The target is a pectate lyase-like adhesive domain-containing protein from Lactobacillus johnsonii, and the sequence shown may be just one domain of it.

Target sequence: MNAIQNGTTTTINVAKNLNLADQTDSTYTETHIKNTCNIVIQSDNPEEKRTIDFSGYSFDMNTQNSVTFKDLNIYARSYWGLVYNAGGYTVDNVNFTGSQLIYTKPSINSTLAFKNTITANSVSFYVGPLDGKTRATQQNGEQQILQFEGGTHQIIFDENSNVTLTTEDANALEIDGGTTTLDVKEG

The site is mostly β-strand, bordered by loops. Greasy target residues such as F157, L165, L173, I175 and L182 lie close to acidic ones, E174, D176 and D183, while K185 adds a positive charge near one end.

The binder is a 69-residue minibinder, the first reference.

Starting binder: LLRLDLLLSRRGDSYEFTLPADIRSRITIEEVSANTFRVRLVEWDGGRRRERVYDVDVDRRRRRRRRRR

In silico complex, binder last:
Amino acid sequence: MNAIQNGTTTTINVAKNLNLADQTDSTYTETHIKNTCNIVIQSDNPEEKRTIDFSGYSFDMNTQNSVTFKDLNIYARSYWGLVYNAGGYTVDNVNFTGSQLIYTKPSINSTLAFKNTITANSVSFYVGPLDGKTRATQQNGEQQILQFEGGTHQIIFDENSNVTLTTEDANALEIDGGTTTLDVKEG
Amino acid sequence: LLRLDLLLSRRGDSYEFTLPADIRSRITIEEVSANTFRVRLVEWDGGRRRERVYDVDVDRRRRRRRRRR
Repeated sequence: MNAIQNGTTTTINVAKNLNLADQTDSTYTETHIKNTCNIVIQSDNPEEKRTIDFSGYSFDMNTQNSVTFKDLNIYARSYWGLVYNAGGYTVDNVNFTGSQLIYTKPSINSTLAFKNTITANSVSFYVGPLDGKTRATQQNGEQQILQFEGGTHQIIFDENSNVTLTTEDANALEIDGGTTTLDVKEG
Repeated sequence: LLRLDLLLSRRGDSYEFTLPADIRSRITIEEVSANTFRVRLVEWDGGRRRERVYDVDVDRRRRRRRRRR
């Protein structure tokens, strides 16, 4: 497989609050948005955070692409996380509520940057089809905010960042293997 | 002062780090063996670099309670 050289960035300006409620019929299934370029999703007005409920969607960034969320209030119900396997991930002035902010499989390397004010709350909720079927994935507050199963990761806290990560009954960061470096800039 | 509550998560093996905001710092958490992580804390204060290193033993069976996939 050839590495994709990526100089193209798709920017999505959010002009109103959006709800992407979309769930599969399975007991729990994430809908992965396959990504071939860098993505920036931001409010059309930095002084007015638009709200996006991503429902069960997640972004699979194919390890070479980056994703940026800027000036948003985000809800997400993807069990493993809103962002999968991203090589780069920037969160800038975002309030997040839901499952995990990022999850990476073993052997995935990433750089995560926090900028300005970020709050992320991992909360318990029912994860499964809305059709009344009884099979549900347990969500007893076991989800973290950040989870790396392995690989090499860097988390950069920009000098202007103010980051609060909150879970119900778990940890903010889970490292199951590999090497993770947290860089805190003077500010 | 930047307060950063980060936990290295294993069942029963949580760790909390507080990092001052007025100096640059770096934490490296490296898996050095199947049951051991090496934690390296580096701080730069007025051009002076200080480093502390220690090993943390962990239980790797925590994954058995997570959802498949």

Its first strand sets L4 against the target's F157, L7 against N171 and L8 against I175. Its third strand, S25 to E31, pairs backbone to backbone with target residues 178 to 184. An arginine-rich tail reaches the target's loops. Structures and outcomes here are all computed: they are plausible predictions that no experiment has checked.

### R26M and E30R

Both mutations sit in the binder's third strand. R26 lies against the target's T181 and D183 and forms a salt bridge with D183; E30 only grazes G178 and T179. What happens when one charge goes and another flips?

Result: Computed binding stays level, so the reference is kept. M26 still rests on T181 and D183, and R30 now leans on T179. The binder's R24 picks up a salt bridge with D183, which may make up for the charge lost at 26.

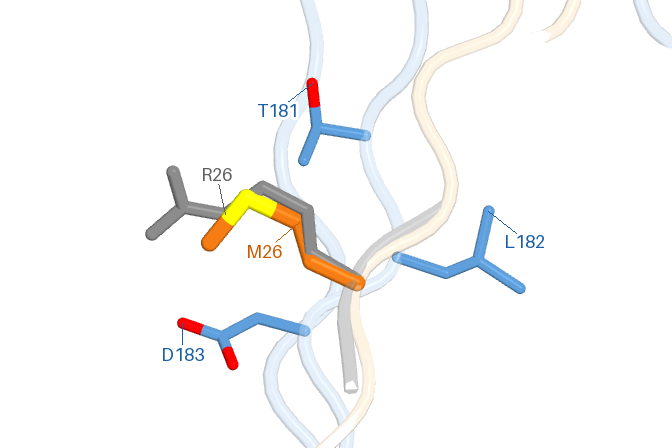
R26M beside the target's T181, L182 and D183, with the old side chain gray, the new one orange and target residues blue. Here and below, any dashes link polar atoms that lie close in one sampled model; the discussion ignores those that don't recur across predictions.

### R11Y

R11 sits in a loop after the first strand and has no lasting contact with the target. Does an aromatic ring in its place matter?

Result: The mutant performs on par with the reference in silico, and the reference stays. Y11 finds no steady partner either, though neighboring R10 no longer rests against the target's D176. A side chain that points away from the target probably has little direct influence.

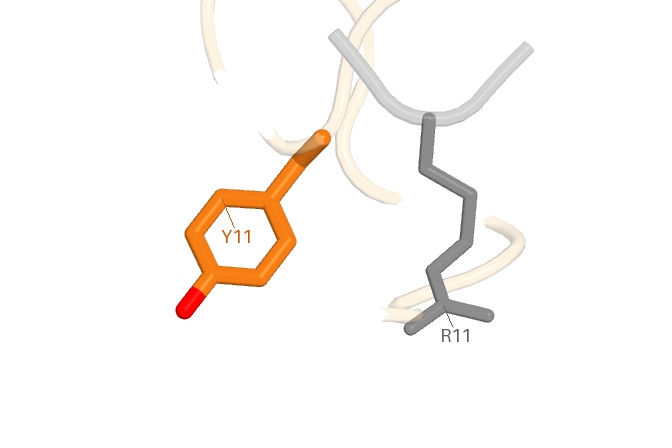
R11Y, with the old binder laid onto the new pose; no target residue is close enough to be drawn.

### D22E and I29S

D22, in a loop, brushes the target's E186. I29, in the third strand, lies on I175 and shares a backbone-backbone H-bond with T180. How does the pair fare when D22 grows slightly and I29 becomes small and polar?

Result: The mutant underperforms the reference in silico and is dropped. The model offers no placement reliable enough to read new contacts from. Small, polar S29 is probably a poor match for greasy I175, but the two mutations are not separated.

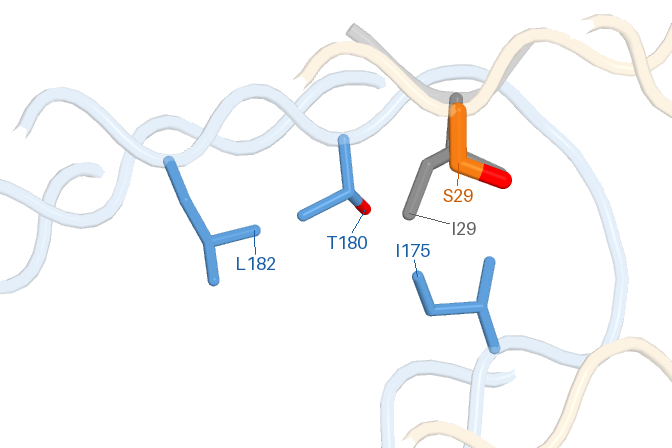
I29S near the target's I175, T180 and L182.

### I29L and E30L

Again I29 starts out against the target's I175, with its backbone bonded to T180, while E30 lightly touches G178 and T179. Can two leucines serve here?

Result: Computed binding goes down sharply, and the reference is unchanged. With no trustworthy pose, the contacts cannot explain the drop. Leucine is as greasy as isoleucine, so polarity at 29 is not the answer; losing the charge at 30 may contribute.

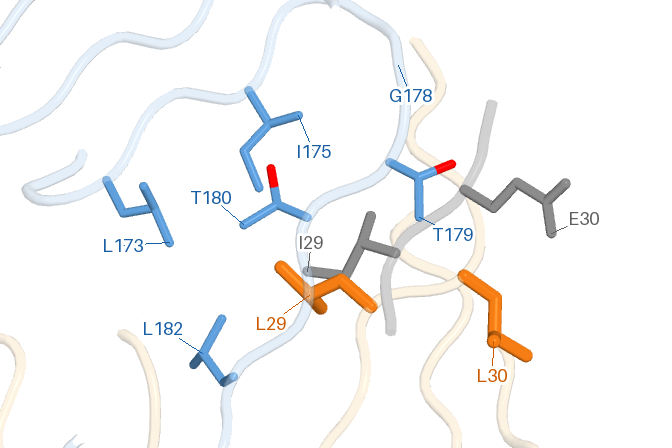
I29L and E30L near the target's L173, I175, G178, T179, T180 and L182.

### R10M and R66E

R10, in a loop, forms a salt bridge with the target's D176. R66, in the tail, rests on W80, H-bonds to Q144 and forms a salt bridge with E174. What follows when both positive charges disappear?

Result: No real change in affinity is expected, and the reference remains. The pose shifts: M10 grazes E174 and I175, and E66 grazes W80. Binder residues L8 and S9 gain contacts with L173, and S9 also bonds to E174, which may offset the lost salt bridges.

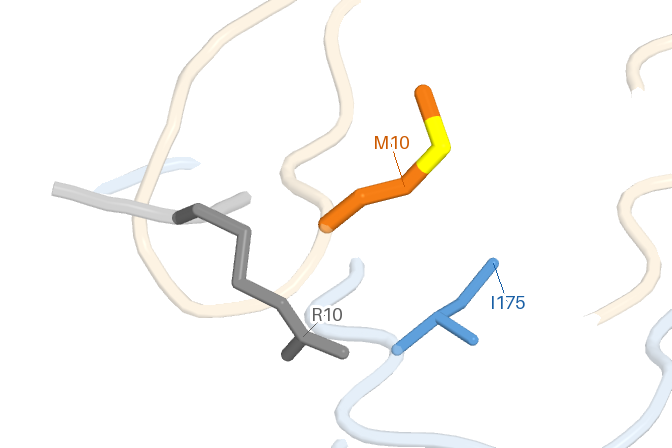
R10M near the target's I175, with the old binder laid onto the new pose.

### R67K and R69Y

Both residues belong to the tail. R67 lies on the target's Y79, and R69 skims W80. Would a lysine and a tyrosine do the same work?

Result: The mutant and the reference come out about even, so the reference holds. K67 touches Y79, W80 and Y103 and H-bonds to Q100 and the backbone of Y79; Y69 still only skims W80. Meanwhile R10 loses its salt bridge with D176, a likely reason the new contacts bring no net gain.

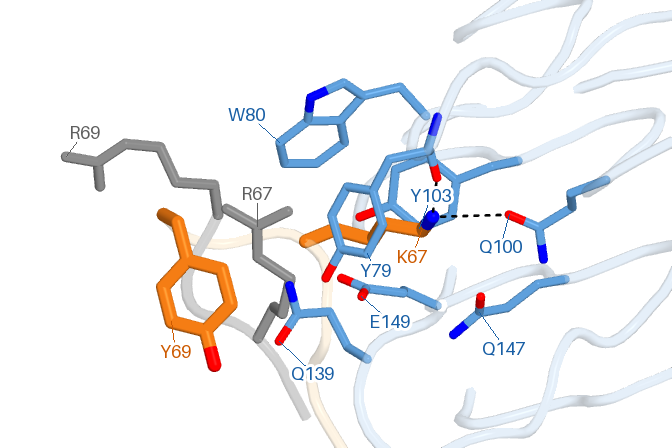
R67K and R69Y near the target's Y79, W80, Q100, Y103, Q139, Q147 and E149, with the old binder laid onto the new pose.

### S25M and R66Q

S25 opens the third strand with a backbone-backbone H-bond to the target's V184. R66 touches W80, Q144 and E174, the last through a salt bridge. What does a greasy residue at 25 do alongside a neutral one at 66?

Result: Computed binding barely moves, and the reference is retained. M25 keeps the backbone bond and also covers V184, greasy against greasy. Q66 merely grazes Y79, so a gain at one end may be balanced by a loss at the other.

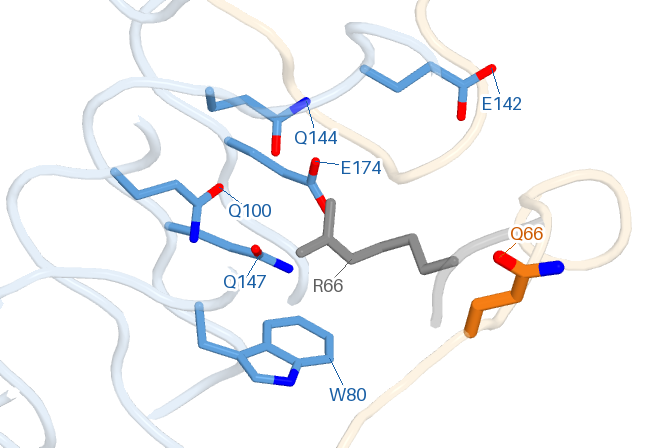
R66Q near the target's W80, Q100, E142, Q144, Q147 and E174.

### F37L and R69P

F37, in the fourth strand, sits on the target's G177, and R69 skims W80 from the tail. Does the interface accept a smaller greasy residue and a proline?

Result: The mutant is expected to reduce affinity, and it is set aside. No dependable pose emerges. Leucine lacks the flat ring that F37 lays on G177, a possible cause, although R69P could share the blame.

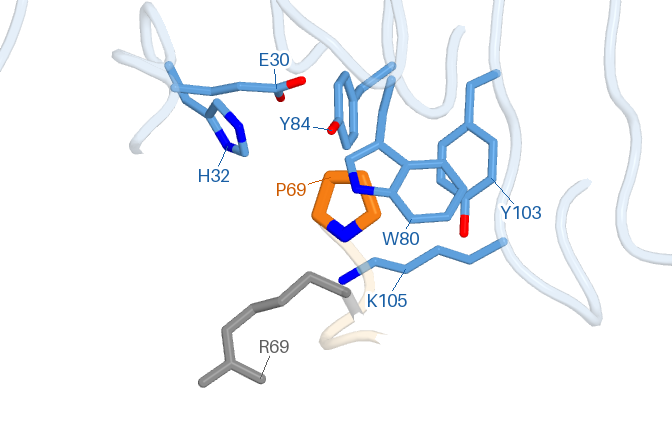
R69P near the target's E30, H32, W80, Y84, Y103 and K105, with the mutant laid onto the reference's pose.

### L4W and I27L

L4, in the first strand, covers the target's F157. I27, in the third, holds a backbone-backbone H-bond with L182. What do a large aromatic at 4 and a reshaped greasy residue at 27 bring?

Result: The mutant outperforms the reference in silico and becomes the new reference. W4 now reaches F157, L165 and L182, and L27 keeps its backbone bond. The larger greasy surface of tryptophan is the likely source, but I27L came along and cannot be ruled out.

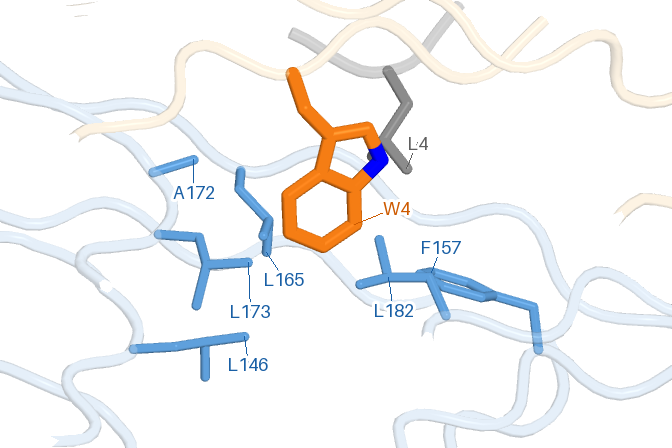
L4W among the target's L146, F157, L165, A172, L173 and L182, with the old binder laid onto the new pose.

### R24K

R24, in the loop before the third strand, lightly touches the target's V184 and E186. Is lysine an equal substitute?

Result: Computed binding is essentially unchanged, and the reference stays. K24 still brushes V184 but not E186. The positive charge is preserved, which fits the flat outcome.

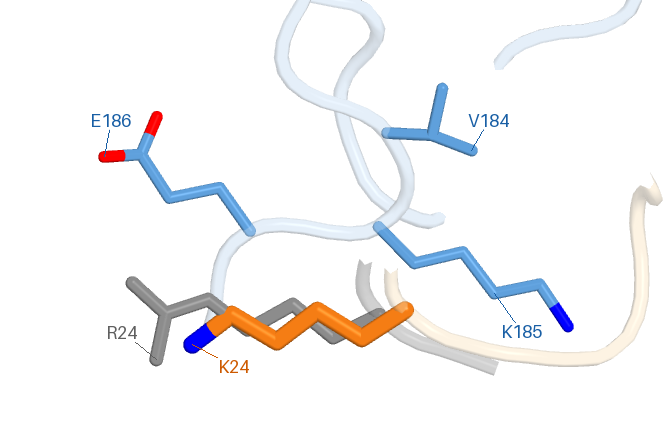
R24K near the target's V184, K185 and E186.

### L6A and R66A

L6, in the first strand, rests on the target's L173 and I175. R66 now lies on W80 and H-bonds to Q147. What is left when both are cut back to alanine?

Result: The mutant matches the reference in silico without displacing it. A6 keeps L173 but loses I175, as its smaller size would suggest, and A66 has no steady contact. The contacts do not explain why these losses cost so little.

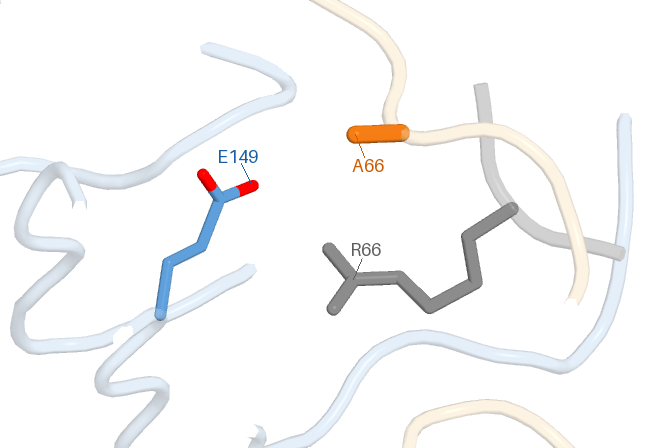
R66A near the target's E149, with the old binder laid onto the new pose.

### L27F and E30R

L27 carries the backbone-backbone H-bond with the target's L182, and E30 rests on T179. Can the strand take a bulky ring at 27 together with a reversed charge at 30?

Result: Computed binding goes down, and the reference is kept. The model settles on no reliable pose. F27 may simply be too large beside L182, though E30R is not excluded as a cause.

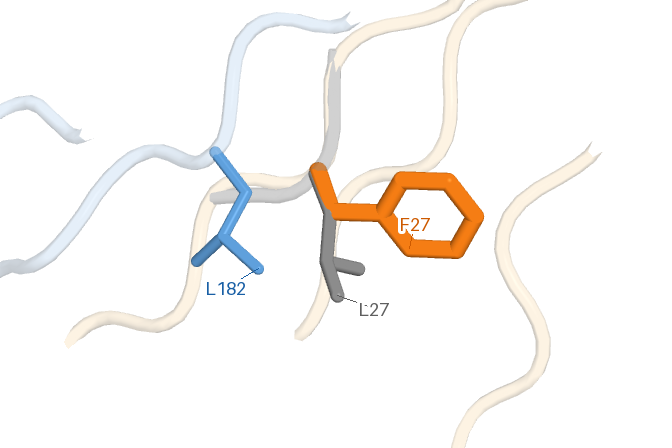
L27F near the target's L182.

### R64F and R66Y

Both sit in the tail. R64 has no steady contact, while R66 lies on the target's W80 and H-bonds to Q147. What do two aromatic rings do here?

Result: This mutant underperforms the reference and goes no further. The pose shifts: F64 grazes N171 and E174, Y66 grazes A170 and N171, and binder residues L7 and S9 lose backbone bonds to L173 and I175. Two bulky rings may be hard to fit without disturbing the first strand.

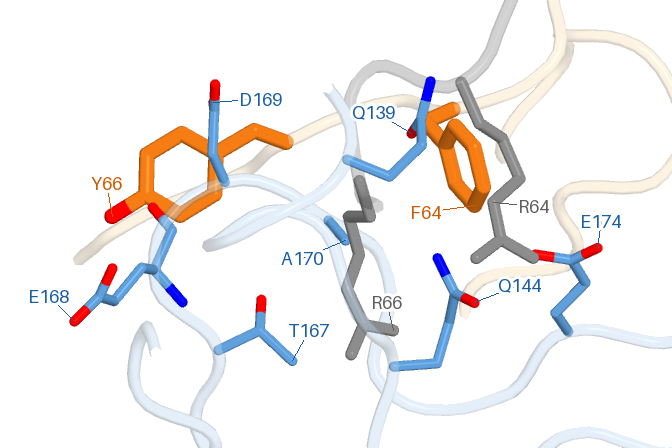
R64F and R66Y near the target's Q139, Q144, T167, E168, D169, A170 and E174, with the old binder laid onto the new pose.

### E30Y and E31R

E30 rests on the target's T179. E31 covers G177 and G178, and both its backbone and its side chain bond to the backbone of G178. What if both acids are replaced?

Result: A large loss of affinity is expected, and the reference stands. No pose is reliable. Reversing the charge at 31 probably disturbs its link to G178, but E30Y is not tested apart from it.

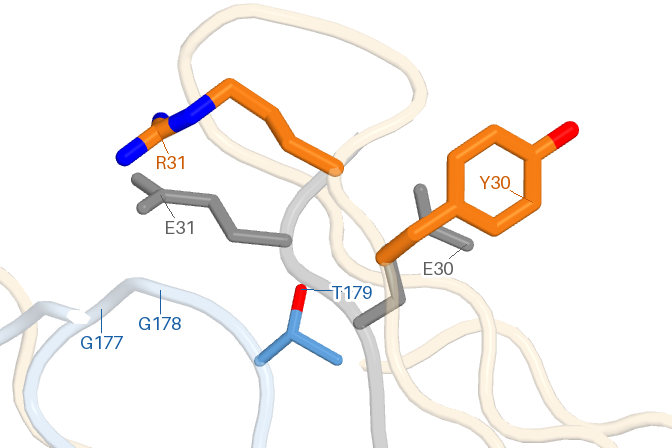
E30Y and E31R near the target's G177, G178 and T179, with the mutant laid onto the reference's pose.

### R11Y and A21T

R11 still touches nothing steadily. A21, in the loop before the third strand, brushes the target's G187. Does this pairing change anything?

Result: Computed binding goes up, and the mutant becomes the reference. Y11 stays without a partner, while T21 lightly touches V184, K185 and G187. Threonine's extra size may help, yet F37 and R66 lose contacts elsewhere, so the contacts explain the gain only in part.

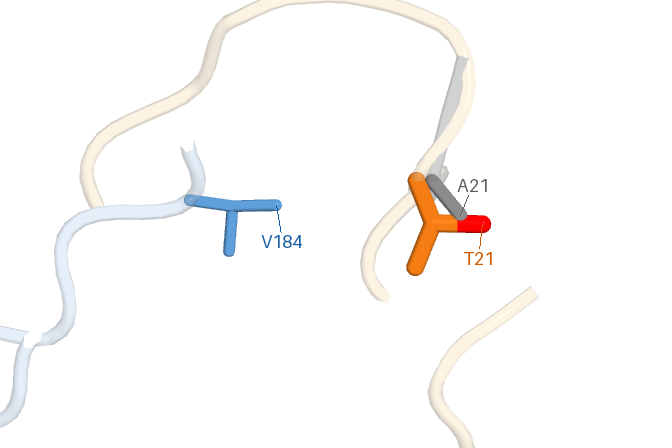
A21T near the target's V184.

### L6I

L6 lies on the target's L173 and I175. Isoleucine has the same size and greasiness with a different shape. Is that enough to matter?

Result: The mutant strongly outperforms the reference in silico and takes its place. I6 touches the same two residues, while L27 now covers L182 and T28 H-bonds to T181. Shape is the likely difference, but the contacts do not account for so large a gain.

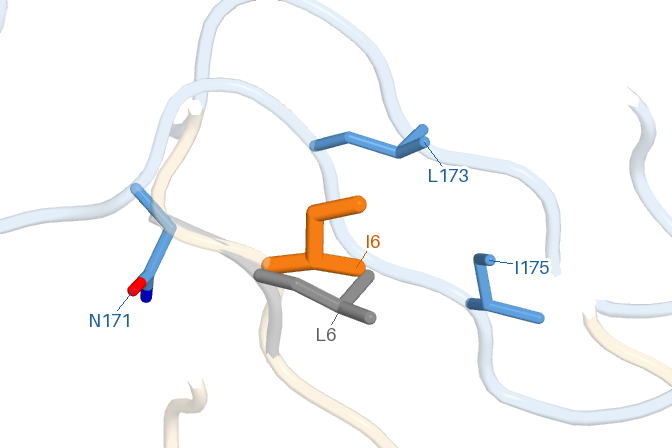
L6I near the target's N171, L173 and I175.

### L7D and S25A

L7 lies on the target's N171 and E174, with backbone bonds to L173 and I175. S25 bonds through its backbone to V184. How do an acid at 7 and a smaller residue at 25 fare?

Result: Computed binding falls steeply, and the reference is unchanged. D7 keeps the backbone bonds and gains H-bonds to Q144 and N171, but it sits close to E174. Two like charges probably repel; A25 keeps its backbone bond, though its share is not isolated.

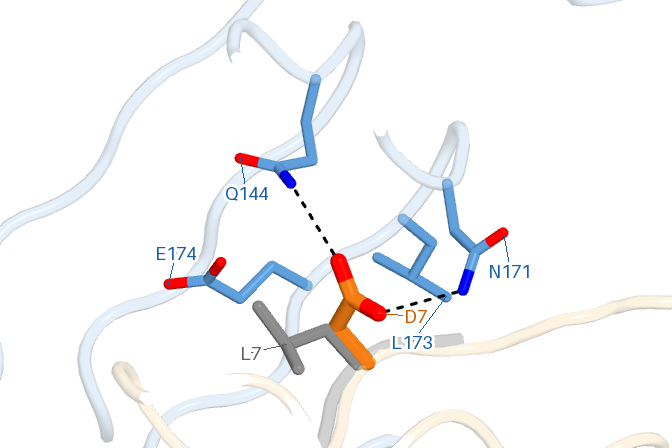
L7D near the target's Q144, N171, L173 and E174.

### The final design

The best design overall is the L6I mutant, which carries L4W, L6I, R11Y, A21T and I27L. It is predicted to bind far better than the starting binder.

Final binder: LLRWDILLSRYGDSYEFTLPTDIRSRLTIEEVSANTFRVRLVEWDGGRRRERVYDVDVDRRRRRRRRRR

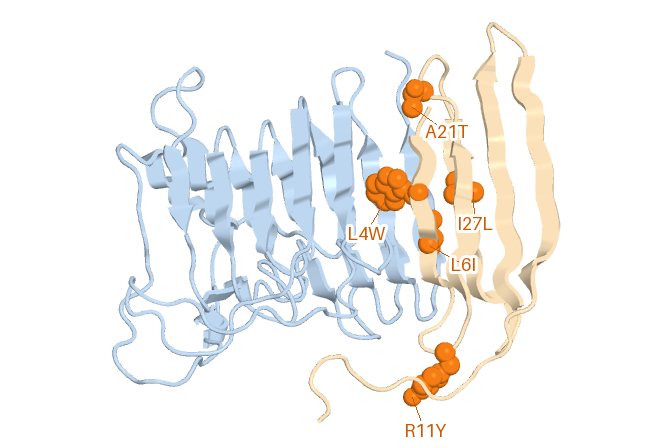
The whole final complex, with the target pale blue, the binder pale orange and the side chains that differ from the start shown as orange spheres.

### What this target wants from a binder

The predictions favor a greasy first strand. Position 4 suits a large aromatic: W4 reaches F157, L165, L173 and L182 on the target, though it arrived together with I27L. At 6, isoleucine is clearly favored over leucine, the one gain here that rests on a single mutation. At 7, a greasy residue looks safer than an acid beside E174.

The third strand should keep its backbone pairing with the target. Isoleucine at 29 is favored, since both mutants that replaced it lost ground. Leucine serves at 27, where phenylalanine came with a loss. Keeping E31 near G177 and G178 seems wise. Position 30 is less clear: arginine was neutral in one pair and part of a loss in another. Every one of these cases involved a second mutation.

Charge at the rim looks more forgiving. Replacing R10, R26 or R66 could leave predicted binding level, even where a salt bridge disappeared, though always alongside another change. Threonine at 21 is a reasonable choice, with its credit shared with Y11. What to avoid, on these predictions, is an acid facing E174, a small polar residue against I175, and paired aromatic rings at 64 and 66.